The binder, an antibody Fv, covers a largely acidic surface of endopeptidase La from Actinomycetes, where short helices and a strand display carboxylates among hydrophobic side chains. All structures and binding outcomes described here are computed predictions, and none has been measured.

Target sequence: MHIHFPAGAVPKDGPSAGVTMTTALASLLSGRQVRTDVAMTGEVSLTGRVLPIGGVKQKLLAAHRAGITTVVIPKRNEPDLDDVPAEILEKLEIHPVTDVRQVLEIALSSADVPVTAAA

Starting design: VH: QVQLQQWGAGLLKPSETLSLTCAVYGGSIRRRSWSWIRQPPGKGLEWIGEIDPFGETYYNPSLKSRVTMSVDTSKNQFSLKVSSVTAADTAVYFCARHLSSRGAMDVWGKGTTVTVSS VL: QSVLTQPPSASGTPGQRVSISCSGSSSNIRDSRVWWYQQLPGTAPKLLIFRNKKRPSGVPDRFSGSKSGTSASLAISGLRSEDEADYYCAAYDDSDKAIVFGTGTKVTVL

Predicted starting complex, target first:
Amino acid sequence: MHIHFPAGAVPKDGPSAGVTMTTALASLLSGRQVRTDVAMTGEVSLTGRVLPIGGVKQKLLAAHRAGITTVVIPKRNEPDLDDVPAEILEKLEIHPVTDVRQVLEIALSSADVPVTAAA
Amino acid sequence: QVQLQQWGAGLLKPSETLSLTCAVYGGSIRRRSWSWIRQPPGKGLEWIGEIDPFGETYYNPSLKSRVTMSVDTSKNQFSLKVSSVTAADTAVYFCARHLSSRGAMDVWGKGTTVTVSS
Amino acid sequence: QSVLTQPPSASGTPGQRVSISCSGSSSNIRDSRVWWYQQLPGTAPKLLIFRNKKRPSGVPDRFSGSKSGTSASLAISGLRSEDEADYYCAAYDDSDKAIVFGTGTKVTVL
């Protein structure tokens, strides 16, 4: 009997979830609330790295129009800020991040908030 | 509208530790990067170091062994310490806010003159 | 120990155009973004240009920046007496892992 074990059974490090979904899950598990004044974009790999996405300029302009002042973007999208008007860059607190933990530090409330019981 | 107010001892003897504090008004110290820069009399600007929103510090390699920066979020302040000072550390010291980490600094303190006696 | 080199001085008459060069290397100006400061006597630096050519709010459009290869330039058109100041370029240097400033240029209005 000949048994093959496929070499690709271990997932490669690539996109597995969006930063918004990952943050919502972390909020649920920790009991910390997601801040409503933060916008975020990016994809999270299986190892927790934040991956670049398209359309960063449009997303920053939309966040600004919505009155949001804090934005999290993938570090690898930082060069895309060259296309963003100066007046927008001055008004937004833009956080280029490489790791999902950095997203959570910005997007979740203080750990002092009591853990919410499951309903 | 963000404004920076800085203070610290202005006259030191050699071997003492320089300690400066920068307070942030009209904005939060959190989620931004902050730097210290110095300017010896009649000379150009020298970057000392930066602390990022995650608490990571980055120092000028020429000063790294003697420099410590820290943030006190409860007071909305950040600080600089430079140990083992000499006359070469005589300068005006500025604190500043970054637009982005390792990028342009858009808001500056007014400066603190530090003199190290010979 | 990267250095951004600027001419020590530049001058012009009111209404003229003055340009200030900033020479660096591949590890700073070529591969990074350049910004510029104006420093009036006895004051803190003021940001004039960031991300190579963007002007902050409140900076007149007679200030412009450009970058080519390992060099950058600040131009002041319509020179005014209030432009008499020291000017510094700056960039991040990936080799030194440090922000580096230019040597500075004193602009004199004649």

Numbering is sequential along each chain. Binder residues carry the prefix VH or VL, and unprefixed residues belong to the target. At the start, VL faces the stretch from E78 to E90, while VH meets the strand at E93 and H95 and the helix bearing Q102, E105 and I106. Each step is made on the best design so far and compared with it.

The first step, VL F50N, is predicted to impair binding severely. The original framework phenylalanine rests against A86 and L89, and with asparagine the binder cannot be placed reliably. A small polar amide is probably a poor cover for this hydrophobic patch.

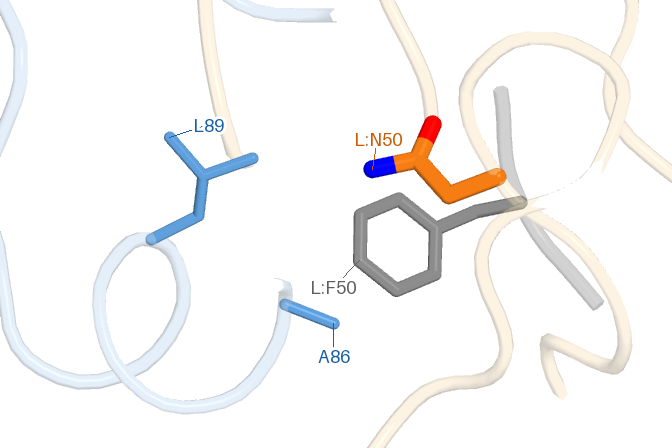
VL F50N beside A86 and L89, with the old side chain in gray, the new one in orange and target residues in blue. These views use one predicted model apiece and draw its polar contacts as dashes; a bond that most other predictions lack is treated as absent in the text.

Pairing VH R32M with VH F54H reduces predicted binding. VH R32 loses its salt bridge to E93 and VH F54 its seat against Q102, E105 and I106. The binder adopts a different pose, with the methionine against L89 and E90 and the histidine against H95, hydrogen bonded to the I94 backbone. Neither swap can be blamed alone.

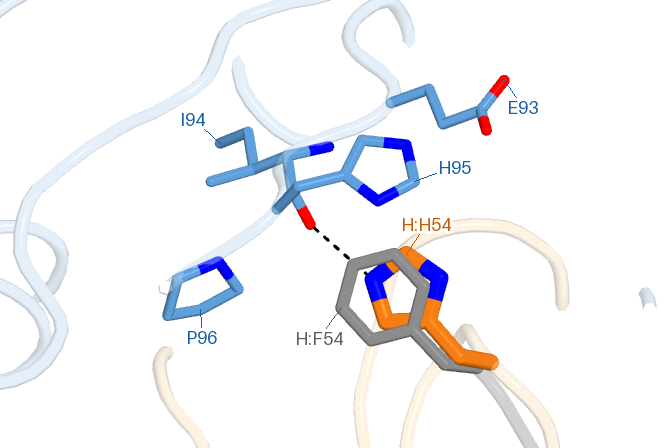
VH F54H near E93, I94, H95 and P96, with the old binder laid onto the new pose.

With VL R51D, predicted binding is greatly reduced. This CDR-L2 arginine forms salt bridges with E78 and D82, hydrogen bonds to the E78 backbone and lies along L81. The variant has no dependable pose, but aspartate would presumably be repelled by these acids.

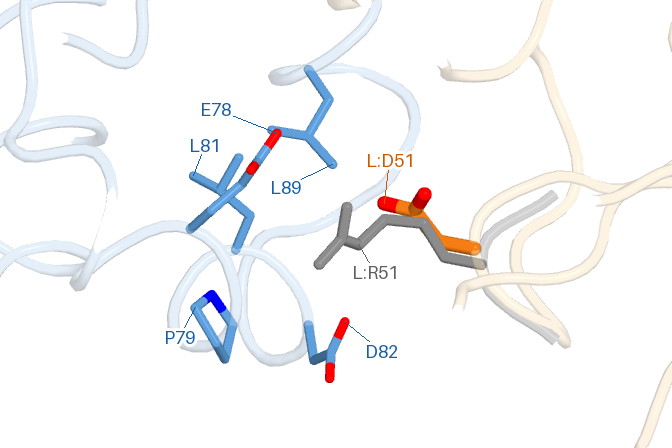
VL R51D with E78, L81 and D82.

The swap VL R51F is predicted to impair binding sharply. A phenyl ring could in principle cover L81, but it offers neither the charge nor the hydrogen bond donors of arginine, which may be why no clear binding mode emerges.

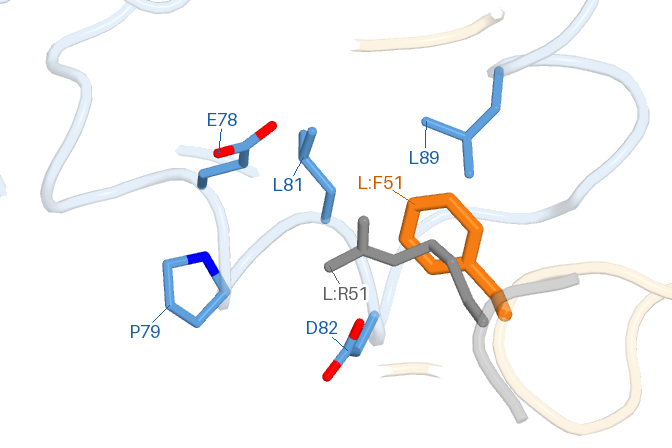
VL R51F near E78, L81 and D82.

VL R51Y also greatly reduces predicted binding. The placement is again uncertain, and a hydroxyl on the ring appears unable to replace the hold of the guanidinium group on E78 and D82.

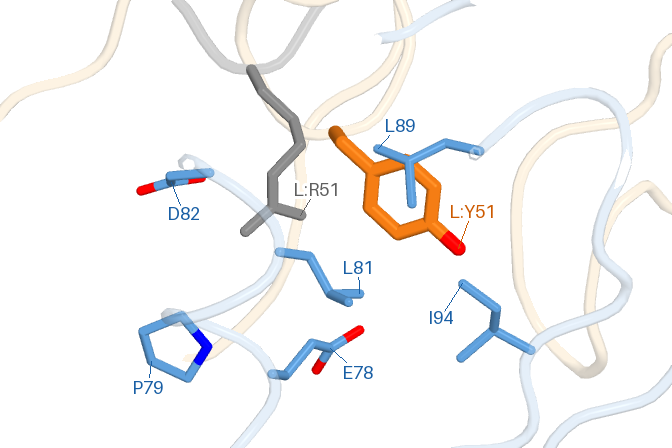
VL R51Y among E78, L81, D82 and I94.

Together, VL K54Y and VL R55K are predicted to impair binding heavily. VL K54 donates hydrogen bonds to the backbone of D82 and V84 and lies against D82 and L89, whereas VL R55 only grazes A86 and E90. Losing VL K54 is thus the likelier cause, although the swaps are not separated and the variant gives no trustworthy structure.

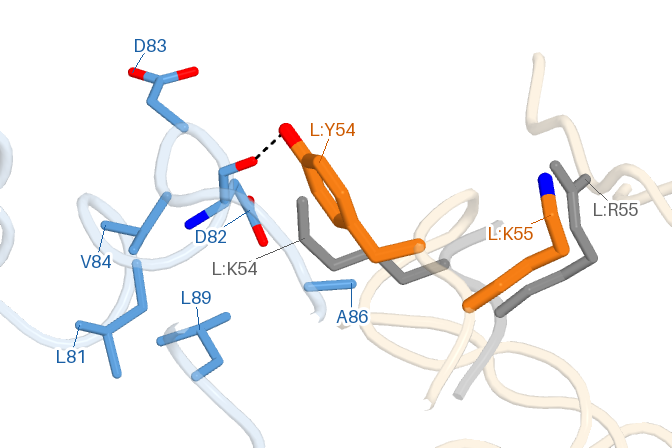
VL K54Y and VL R55K with D82, V84, A86 and L89.

VH G55L leaves predicted binding essentially unchanged and is not kept. Neither residue at this CDR-H2 position makes lasting contact with the target. Elsewhere, VH R31 shifts its packing from R35 to E93, and VH R32 loses its salt bridge to E93.

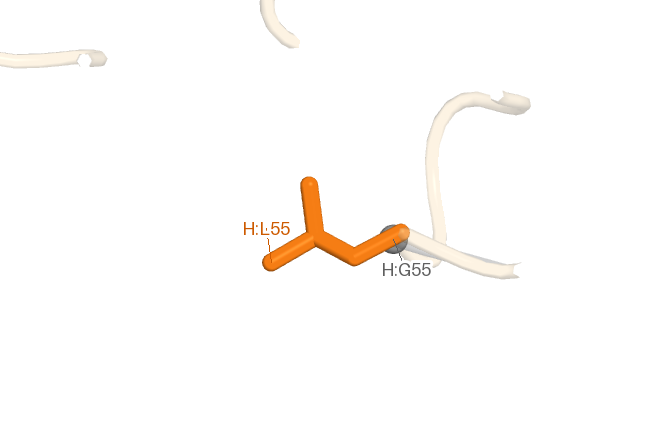
VH G55L, with no target residue close enough to be drawn.

After VL R33K, predicted binding is about the same, and the arginine stays. Lysine preserves the salt bridge from CDR-L1 to D82 but gives up the contact with P79, suggesting that the latter contributes little.

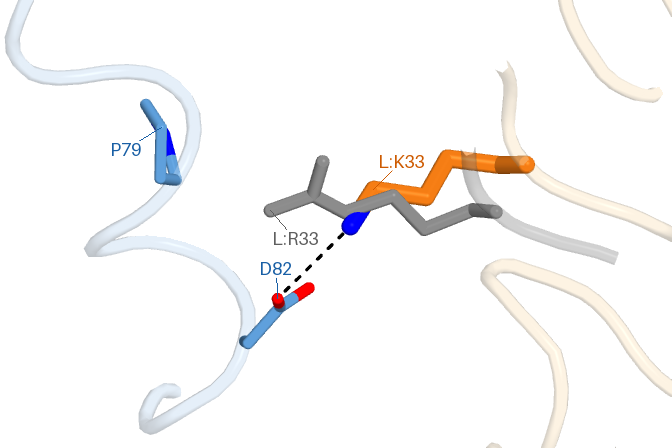
VL R33K beside P79 and D82.

VH R32N is predicted to impair binding. The arginine lies against E93 and pairs with its charge, while the shorter asparagine scarcely reaches it, and VH R31 again moves from R35 to E93. Because the salt bridge also disappears with VH G55L at no evident cost, the lost packing may matter more.

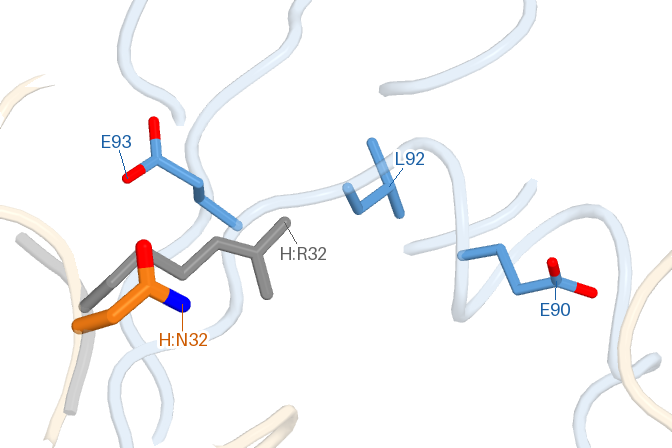
VH R32N near E90, L92 and E93.

VH S28F improves predicted binding and is carried forward. Neither serine nor phenylalanine at this CDR-H1 site touches the target consistently. The accompanying changes at VH R31 and VH R32 match those seen with the neutral VH G55L, so the contacts do not explain the gain.

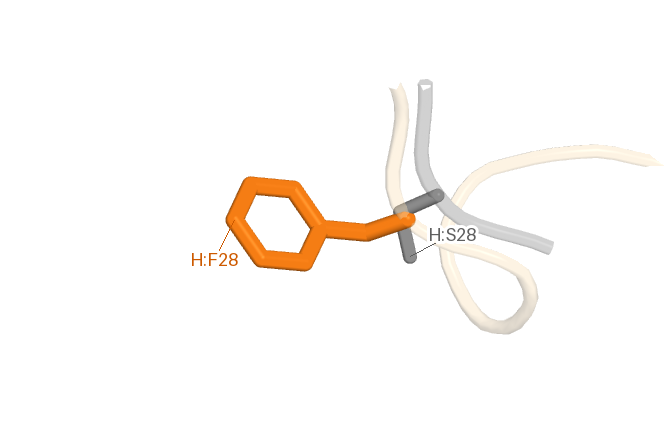
VH S28F, with no target residue near enough to be shown.

On this new background, VH F54K strongly reduces predicted binding. The CDR-H2 ring lies across Q102, E105 and I106, and the lysine variant has no reliable placement. Although lysine might pair with E105, this helix face seems to prefer a broad nonpolar partner.

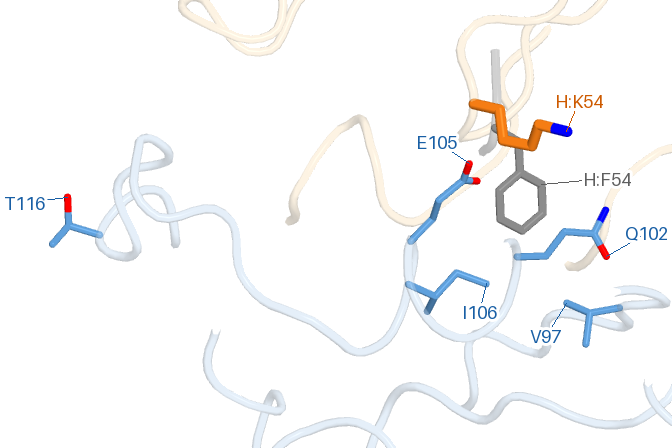
VH F54K with V97, Q102, E105 and I106.

The charge reversal VL K54E is predicted to impair binding severely. The lysine sits against D82, A86 and L89 while bonding to the backbone of D82 and V84. The new pose is uncertain, but glutamate cannot donate those hydrogen bonds and is probably repelled by D82.

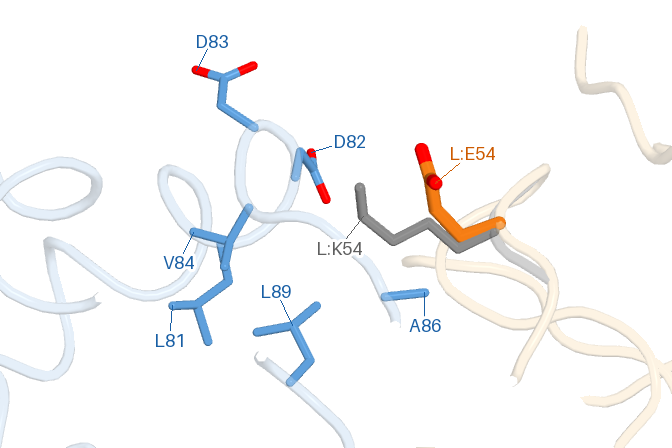
VL K54E near D82, V84, A86 and L89, with the variant laid onto the earlier design's pose.

When VH S100R is combined with VL R51N, predicted binding is greatly reduced. VH S100 only brushes E78, whereas VL R51 engages E78, L81 and D82. No dependable complex results. The earlier swaps at VL R51 suggest that its loss is enough to explain the drop, leaving the effect of VH S100R unknown.

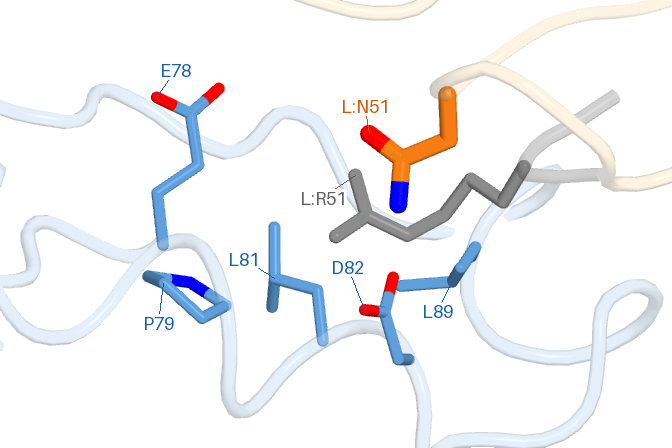
VL R51N beside E78, L81 and D82.

VH S100L is predicted to improve binding and joins the best design so far. Where serine hardly meets E78, leucine extends from CDR-H3 onto L81, I94 and P96. Burying this hydrophobic patch plausibly outweighs the accompanying loss of the salt bridge between VL R51 and E78.

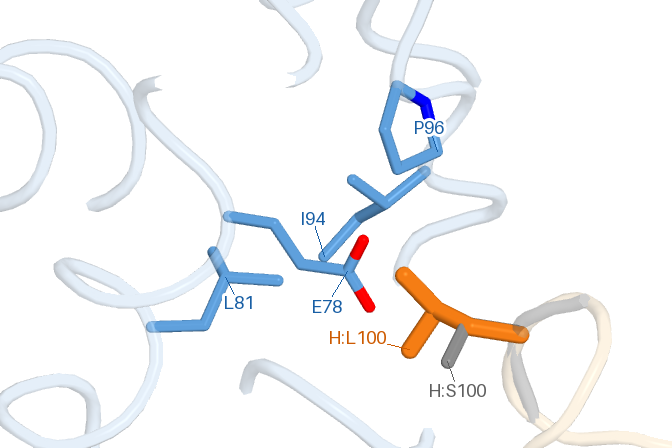
VH S100L with E78, L81, I94 and P96.

With VL R51S, predicted binding is sharply reduced. The arginine in this background still holds the E78 backbone, L81 and the D82 carboxylate. Serine is uncharged and probably too short to span them, and the binder finds no well-defined position.

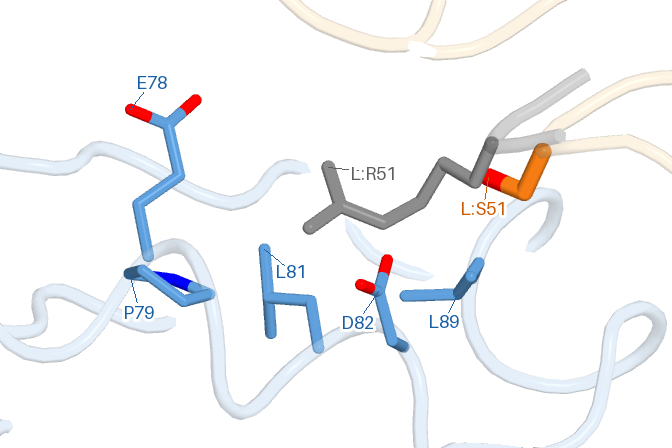
VL R51S near E78, L81 and D82.

Making VH P53V and VH S101P together improves predicted binding, and both are kept. Valine maintains the contact that VH P53 makes with H95, while the new CDR-H3 proline settles against P96, where serine has no stable partner. Added nonpolar contact and a stiffer loop could both help, but neither swap is tested alone.

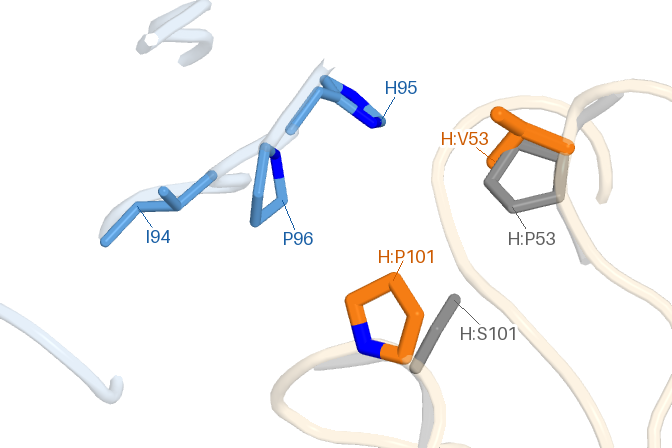
VH P53V and VH S101P with I94, H95 and P96.

The best design overall carries VH S28F, VH P53V, VH S100L and VH S101P, with VL unchanged. Its predicted binding is greatly improved over the start, and its interface is modelled with confidence.

Final design: VH: QVQLQQWGAGLLKPSETLSLTCAVYGGFIRRRSWSWIRQPPGKGLEWIGEIDVFGETYYNPSLKSRVTMSVDTSKNQFSLKVSSVTAADTAVYFCARHLLPRGAMDVWGKGTTVTVSS VL: QSVLTQPPSASGTPGQRVSISCSGSSSNIRDSRVWWYQQLPGTAPKLLIFRNKKRPSGVPDRFSGSKSGTSASLAISGLRSEDEADYYCAAYDDSDKAIVFGTGTKVTVL

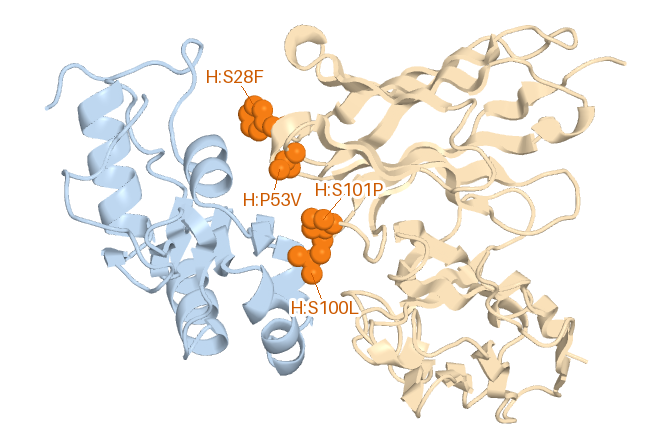
The whole final complex, with the target in pale blue, the binder in pale orange and side chains that differ from the start as orange spheres.

Against this target, the predictions favor long, positively charged hydrogen bond donors around D82. VL R51 pairs with that acid and bonds to the E78 backbone, VL K54 bonds to the backbone of D82 and V84, and VL position 33 accepts arginine or lysine. Around this polar core they favor nonpolar cover: phenylalanine at VL 50 over A86 and L89, phenylalanine at VH 54 on the helix around I106, and leucine at VH 100 over L81, I94 and P96. They also favor a long arginine at VH 32 against E93, the pair VH V53 and VH P101 beside H95 and P96, and, for unclear reasons, VH F28.

The predictions argue against acidic residues facing D82, against polar or charged replacements for VL F50 and VH F54, and against exchanging VL R51 for aromatic or small polar side chains.